Sequence edits in a minibinder designed against a Rhodococcus hydrolase

The target was an SGNH/GDSL hydrolase family protein from Rhodococcus.

Target sequence: MLFIGDSFTEGYGAADKRTQGFVPRLAALRGWDDVRIDGIGLTGFLRPGYIEEAQNTYLQRLKRLHKSGDFAPNLIVFQGGLNDSRYGSLQLTVAVRDTLNTAKELWPGAQLLLIGPITFQTSLAPVNAAYKRGALIADVPFIDANTQPIIPQEENVRLTIEDRWHPNDAGHQLVANTLSDRINALLRETP

Starting binder sequence: MEKLKKKFYELAKEMNVNLSESEMERMFDMVKEQFPDYDDLSEDQYRKAFKALYKKVKLGEPIF

Computed backbone of the complex, before any changes:
């Protein structure tokens, strides 16, 4: 299994990013043993890092992982949004669609899932919508973590670190619990 | 001394900015994470990287 995303997927805000972020917590809840975590700050479907030469868009990372030849995930979970807000909605929709379709070509047996921006902030609604549209076109399940927030505004101070964006340990656990429940709902809806 | 560290100390002096050791180490870690060949960057790439990361680290902007 592969989780690919930004600082949230890396586990930033937890006391130990590698063991206490939402991805390892979710893996424990679901009994997943072989999970690769590919989280890099300042990256997204369009944003390649702190400069363009970083070449760390999700598509660029997928191509490098596939070229290594030693990895074949049965599930690829994409998480992002917060680093894609400076781009046009159509450009972002196209990049999401094309990245998800390329992932299907690289690993035809893999199931795909897209998690939108993990924030209650309405300023991310355009990014969330572009993610949702791109996923729909690519026939990939979408988890809306923005208009159906996992950490709502009234819990935000308790469940985030001082930046008020990244979950703390309790926030990462709630993200994991909620994602596990939403994955279960998706499995019941698919034949 | 790693070339990355030398370049960033030179850029900090050139741009007359104050960075703590912990702030500078965070900047080094971010470059190393994103560039496996971080000692083979061009002068322009070192300058772009320093400017981008300085704002994030020194001004306390969230890093997503």
């Amino acid at each position: 299994m592969l989780f690919i995303g930004d600082s949230f997927t890396e586990g930033y805000g937890a006391a130990d990013k590698r063991t206490q972020g939402f991805v390892p917590r979710l893996a424990a809840l679901r009994g997943w043993d072989d999970v690769r975590i590919d989280g890099i700050g300042l990256t997204g479907f369009l944003r390649p890092g702190y400069i363009e030469e970083a070449q760390n868009t999700y598509l660029q990372r997928l191509k490098r992982l596939h070229k290594s030849g030693d990895f074949a995930p049965n599930l690829i979970v994409f998480q992002g949004g917060l680093n894609d807000s400076r781009y046009g909605s159509l450009q972002l929709t196209v990049a999401v669609r094309d990245t998800l379709n390329t992932a299907k070509e690289l690993w035809p047996g893999a199931q795909l899932l897209l998690i939108g921006p993990i924030t209650f902030q309405t300023s991310l609604a355009p990014v969330n919508a572009a993610y949702k549209r791109g996923a729909l076109i690519a026939d990939v399940p979408f988890i809306d973590a923005n208009t159906q927030p996992i950490i709502p505004q009234e819990e935000n101070v308790r469940l985030t670190i001082e930046d008020r964006w990244h979950p703390n340990d309790a926030g990462h656990q709630l993200v994991a619990n909620t994602l596990s429940d939403r994955i279960n709902a998706l499995l019941r809806e698919t034949p | 001394m790693e070339k990355l560290k030398k370049k960033f100390y030179e850029l900090a002096k050139e741009m007359n900015v104050n960075l703590s050791e912990s702030e500078m180490e965070r900047m080094f870690d971010m470059v190393k994470e994103q560039f496996p060949d971080y000692d083979d960057l061009s002068e322009d790439q070192y300058r772009k990287a320093f400017k981008a990361l300085y704002k994030k680290v020194k001004l306390g902007e969230p890093i997503f």

All structures and binding effects described here were predicted by computation, and none was measured.

Mutant 1 combined Q34W, F35M and F64H. Binder Q34, in helix 2, lay against target I40, Y50 and A54 and hydrogen-bonded to the G41 and Y50 backbone. The adjacent loop residue F35 touched target Y50, I51, E53 and A54, and the C-terminal F64 touched L82, W165 and H166. With these edits, the target was predicted to be held far more weakly, and the starting sequence remained the working design. No reliable bound arrangement emerged. Tryptophan may have been too bulky for the glutamine's site, but the edits could not be assessed separately.

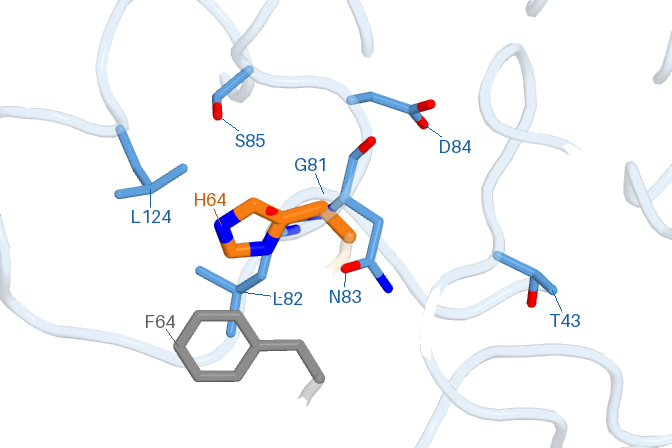
F64H laid onto the earlier design's pose near target L82, N83 and D84, with the old side chain in gray, the new one in orange and target residues in blue. Dashes in these pictures mark polar contacts in a single prediction; the discussion ignores those that don't recur across predictions.

Mutant 2 combined E33K and A49S. Binder E33, in helix 2, sat near the like-charged target E10, and A49, in helix 3, rested on target Y50. When introduced together, the edits greatly improved predicted binding, and this mutant became the working design. K33 formed a salt bridge with E10 and lay against target I40, while S49 kept the Y50 contact and added a hydrogen bond to it. Turning repulsion into attraction and giving the tyrosine a polar partner may each have helped, though neither was tested alone.

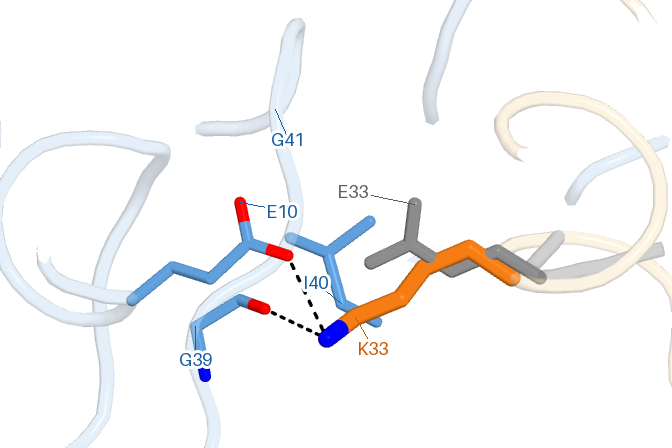
E33K beside target E10, G39, I40 and G41.

Mutant 3 combined R26G and V31L in helix 2. In the working design, R26 only grazed target Y12, and V31 lay against target Y50. All told, the variant was predicted to bind much more weakly and was discarded. It could not be placed on the target with confidence. Glycine may have destabilized the helix, or the larger leucine may have crowded Y50.

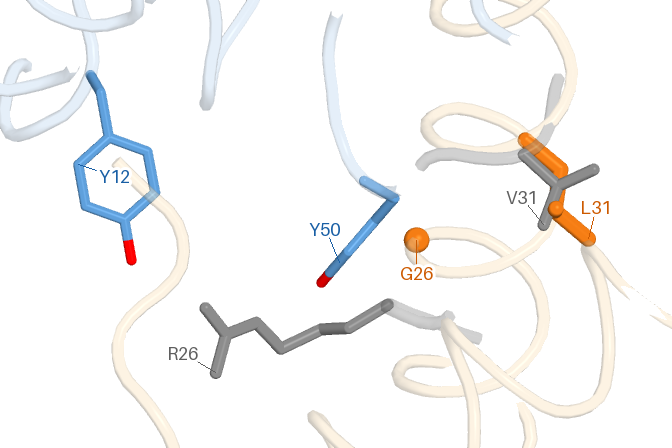
V31L and R26G with target Y12 and Y50.

Mutant 4 combined L53H and F64Y. Binder L53, in helix 3, touched target Y50. F64 lay against target L82, W165 and H166, with its backbone hydrogen-bonded to S7 and N83. If these edits were made, the model indicated, the binder would bind far worse, so neither was kept. No dependable complex was obtained. Both edits put polar groups into positions that had made nonpolar contacts, which may have been costly at either site.

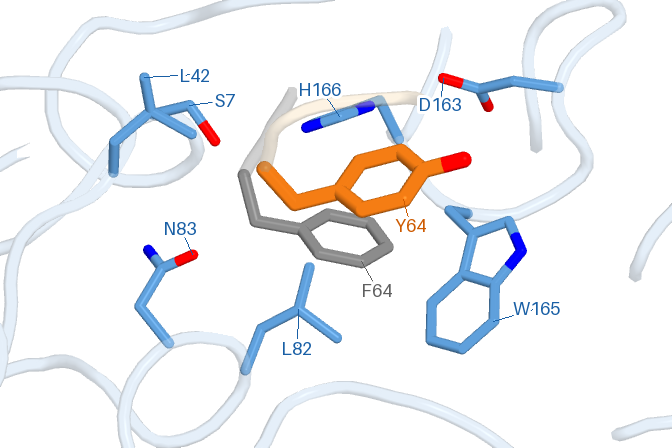
F64Y among target S7, L82, N83, W165 and H166.

Mutant 5 combined A52V and P62K. Binder A52, in helix 3, brushed target Y50 and I51, and P62, in the C-terminal loop, rested on target D163 and W165. In our computational screen, the pair was predicted to weaken binding sharply and was dropped. The binder's position became uncertain. Losing the rigid proline may have loosened the tail, although a contribution from the bulkier valine could not be excluded.

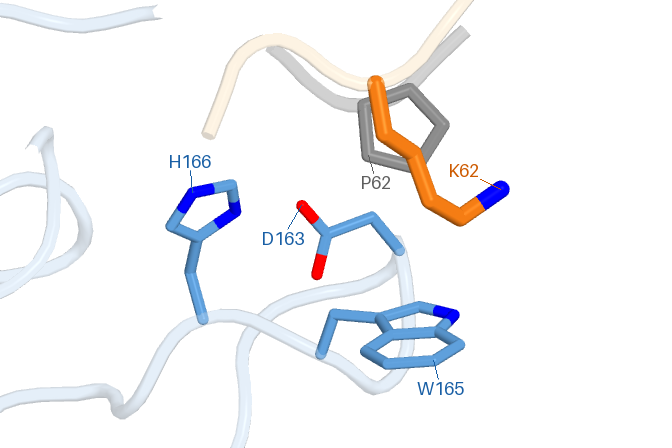
P62K beside target D163, W165 and H166.

Mutant 6 carried I63V alone. The side chain of this tail residue touched target L42, and its backbone hydrogen-bonded to target S7 and H166. By the model's reckoning, the variant was about as good a binder as the working design, which was retained. V63 kept the L42 contact and the H166 bond, while the S7 bond and a contact between binder M30 and L42 disappeared. A slightly smaller branched side chain apparently sufficed here.

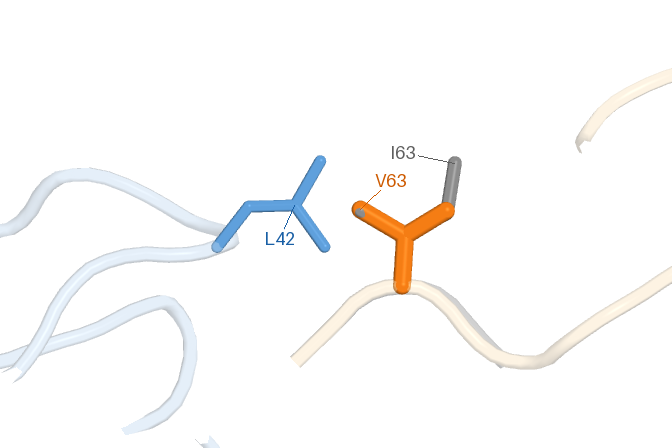
I63V beside target L42.

Mutant 7 carried Q34I alone. Binder Q34 lay among target I40, G49, Y50 and A54, hydrogen-bonding to the G41 and Y50 backbone through its side chain and to N56 through its own backbone. With isoleucine adopted, the target was predicted to be held far more weakly, and the edit was rejected. I34 still touched I40, Y50 and A54 and kept the backbone bond to N56, but the side-chain hydrogen bonds were gone. Nonpolar contact appeared to be a poor substitute for an amide that paired with the target's loop backbone.

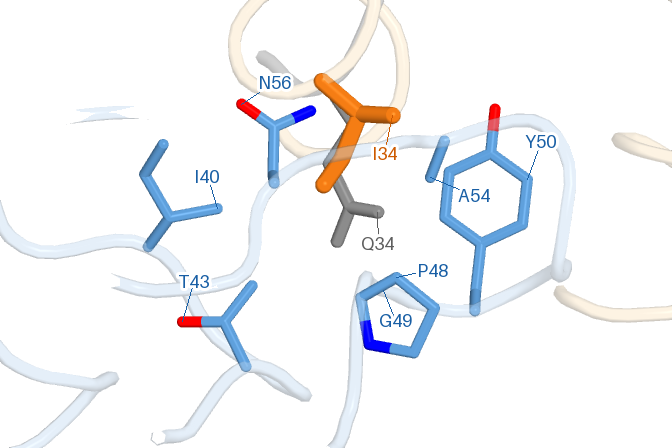
Q34I among target I40, G49, Y50, A54 and N56.

Mutant 8 combined Q34E and A52V. Binder Q34 bridged the backbone of target G41 and Y50, while A52 made only glancing contact with Y50 and I51. When introduced into the binder, the edits impaired predicted binding and were not kept. V52 settled against Y50 and I51. E34 retained the bond to Y50 but lost that to G41, and binder M30 and P62 lost target contacts. Glutamate resembles glutamine in shape but cannot normally donate a side-chain hydrogen bond, which may explain the decline, though A52V was a confounding factor.

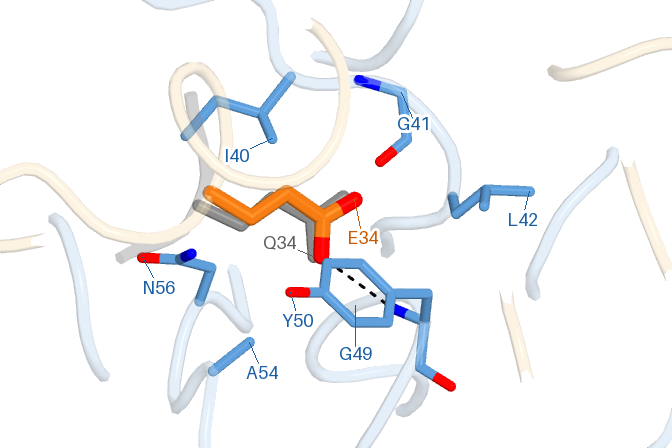
Q34E among target I40, G41, G49, Y50 and N56.

Mutant 9 combined R26M, K48V and I63Q. Binder R26 grazed target Y12, and I63 touched target L42. K48, in helix 3, lay against target I51 and formed a salt bridge with E53. All told, the variant was computed to bind much more weakly, leaving the working design unchanged. M26 had no persistent target contact, V48 kept only I51, and Q63 kept only its backbone bond to S7. Removing the salt bridge and making the partner of L42 polar were both plausible causes.

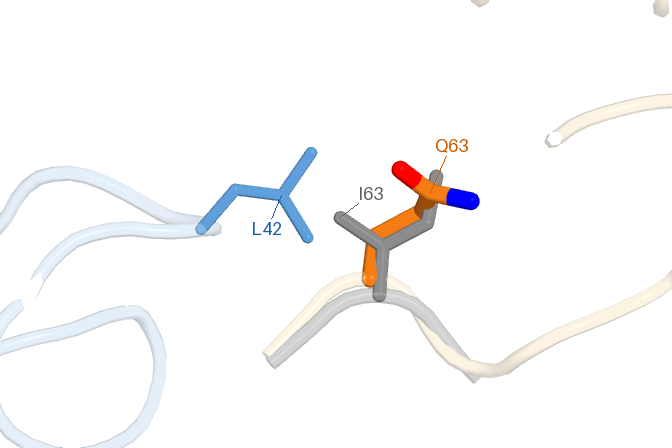
I63Q beside target L42.

Mutant 10 carried Q45V alone. Binder Q45, in helix 3, made marginal contact with target I51 and E53. If this edit was made, the binder was expected to bind better, and the mutant became the working design. V45 rested against E53. The compact side chain may have fitted the nonpolar stem of the glutamate more snugly than the flexible glutamine had.

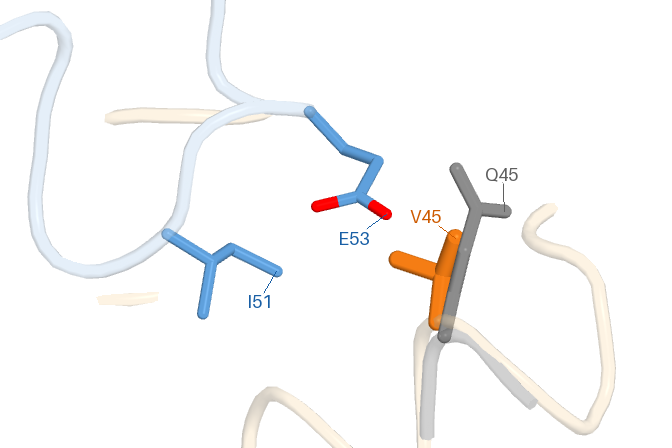
Q45V beside target I51 and E53.

Mutant 11 combined Q34L, F35I and I63S. Binder Q34 bonded to the target G41 and Y50 backbone, F35 covered target Y50, I51, E53 and A54, and I63 touched L42. In our computational screen, these edits were predicted to weaken binding greatly and were set aside. L34 lacked the side-chain hydrogen bonds, I35 reached only Y50 and A54, and S63 scarcely met the target. Binder K33 also lost its contacts with target G39 and I40. The damage was probably spread across helix 2, the following loop and the tail.

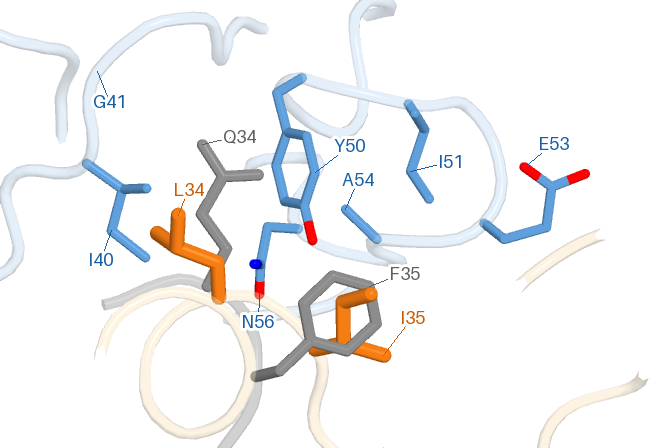
Q34L and F35I with target I40, G41, Y50, I51, E53 and A54.

Mutant 12 carried M30Y alone. Binder M30, in helix 2, now lay against target Y50. By the model's reckoning, the variant was a weaker binder than the working design and was not pursued. Y30 touched both L42 and Y50, but binder P62 lost contact with target D163 and W165. The large ring may have gained local contact at the cost of shifting the tail.

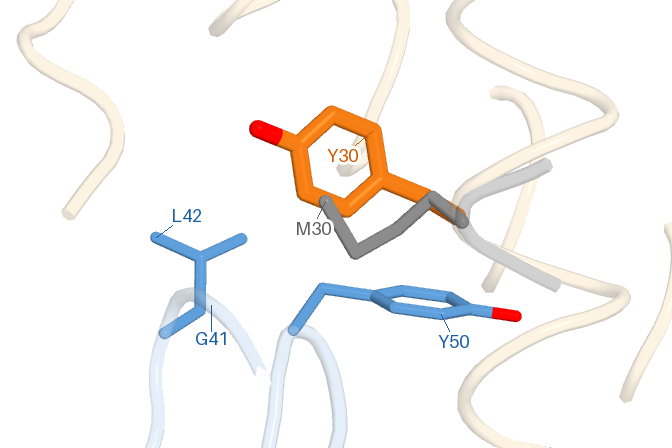
M30Y beside target G41, L42 and Y50.

Mutant 13 combined K33P, Q34V and K48E. Binder K33 touched target I40 and hydrogen-bonded to the G39 backbone, Q34 bonded to the G41 and Y50 backbone, and K48 paired with E53. With these edits adopted, the predicted hold on the target was far weaker, and none was carried forward. No credible binding geometry was found. Proline could have distorted helix 2, valine could not supply the amide's hydrogen bonds, and E48 would have faced the like-charged E53.

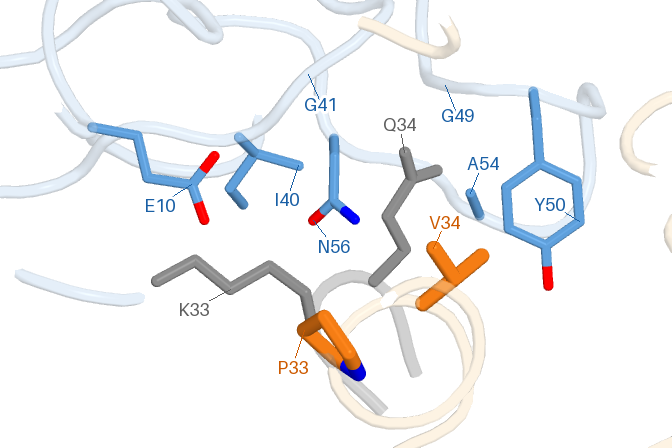
Q34V and K33P laid onto the earlier design's pose near target E10, I40, G41 and Y50.

Mutant 14 carried Q34N alone, shortening by one methylene the binder side chain that reached the backbone of target G41 and Y50. When introduced, the edit impaired predicted binding, so glutamine was retained. N34 touched Y50 and A54 and formed a side-chain hydrogen bond with target N56, but lost the bonds to G41 and Y50 and the contacts with I40 and G49. The site therefore seemed to depend on the reach of the amide as well as its chemistry.

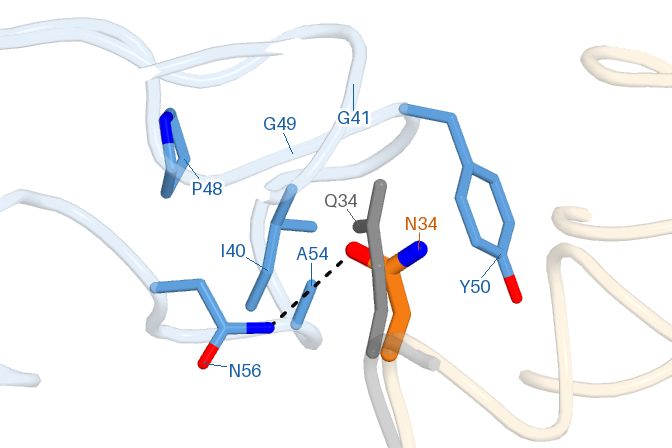
Q34N among target I40, G41, Y50, A54 and N56.

Mutant 15 combined L19V, I63V and F64L. Binder L19, in a loop, had no lasting target contact, I63 touched target L42, and F64 lay against L82, W165 and H166. All told, the variant was predicted to bind more strongly and became the working design. V19 stayed off the target, V63 touched G41 as well as L42, and L64 kept L82 and W165 but not H166. The tail's backbone bonds to S7, N83 and H166 all persisted. The smaller side chains may have seated the tail better. Because I63V alone had been neutral in an earlier background, the gain probably involved F64L, L19V or the combination.

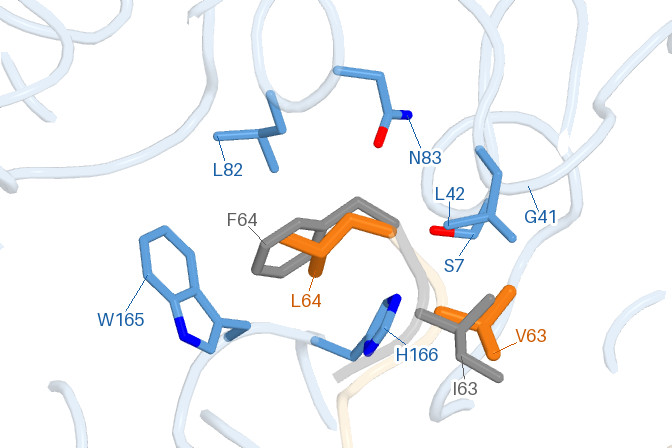
F64L and I63V with target S7, G41, L42, L82, N83, W165 and H166.

Mutant 16 combined E23Q and M30I in helix 2. Binder E23 had no persistent target contact, and M30 by now only skimmed target Y50. If both edits were made, the binder was expected to bind about equally well, so the working design stood. Q23 remained off the target, I30 lay against Y50, and binder P62 regained contact with target W165. Position 30 appeared to accommodate a medium-sized aliphatic side chain more readily than tyrosine.

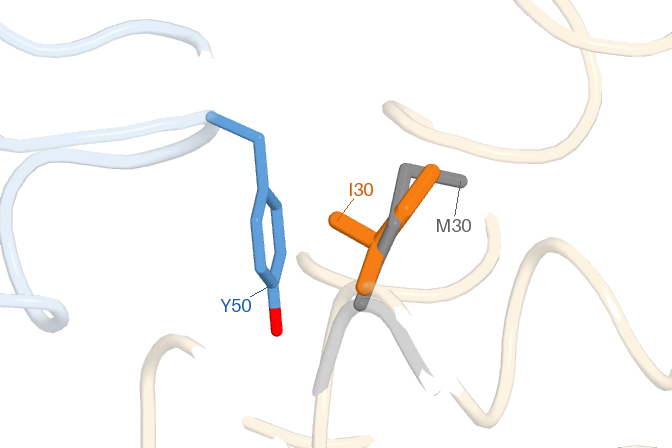
M30I beside target Y50.

Mutant 17 combined K7V, V31A and K56I. Binder K7, in helix 1, had no stable target contact, and V31 grazed target Y50. K56, in helix 3, touched target L42 but sat near the like-charged R47. In our computational screen, the edits were predicted to leave binding essentially unchanged and were not adopted. V7 stayed off the target, A31 still grazed Y50, and I56 made only light contact with L42 and Y50. Relief of the repulsion may have been offset by poorer contact with L42.

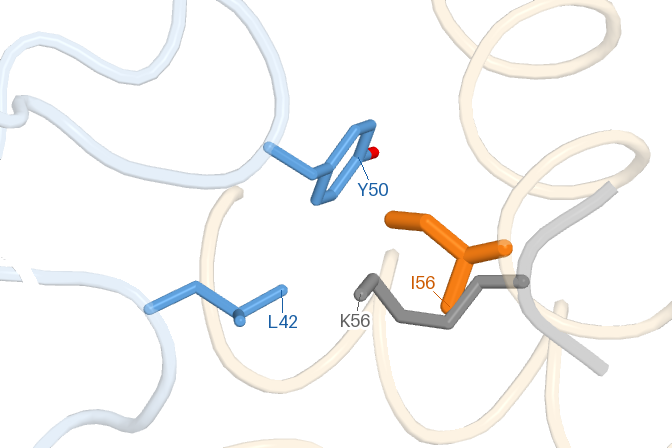
K56I beside target L42 and Y50.

The best design was mutant 15, which carried L19V, E33K, Q45V, A49S, I63V and F64L. It was predicted to bind far better than the starting sequence, and its interface was modelled with confidence.

Final binder sequence: MEKLKKKFYELAKEMNVNVSESEMERMFDMVKKQFPDYDDLSEDVYRKSFKALYKKVKLGEPVL

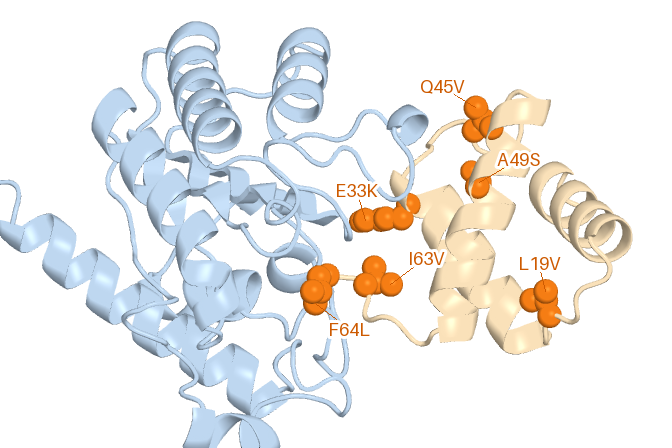
The final complex, with the target in pale blue, the binder in pale orange and the side chains that differ from the start as orange spheres.

Overall, the predictions favored a binder that engaged two areas of this target. At the first, around target I40 to N56, binder position 34 called for glutamine, whose amide reached the G41 and Y50 backbone. Every mutant that replaced it fared worse, including those with isoleucine or asparagine as the only edit. Target Y50 was flanked by binder F35, L53 and the small hydrogen-bonding S49. The best design also placed lysines at 33 and 48 opposite target E10 and E53, with a compact valine at 45.

At the second area, the binder's tail hydrogen-bonded through its backbone to target S7, N83 and H166. The predictions favored P62 followed by nonpolar side chains, with valine or isoleucine at 63 against target L42, and leucine or phenylalanine at 64 against L82 and W165. Binder positions 23, 30, 31 and 56 tolerated some substitution, although tyrosine at 30 was disfavored. The models also argued against polar side chains at 53, 63 and 64, acidic residues facing target E10 or E53, glycine or proline in helix 2, and the loss of P62, but these cautions rested on mutants with several edits and were less certain.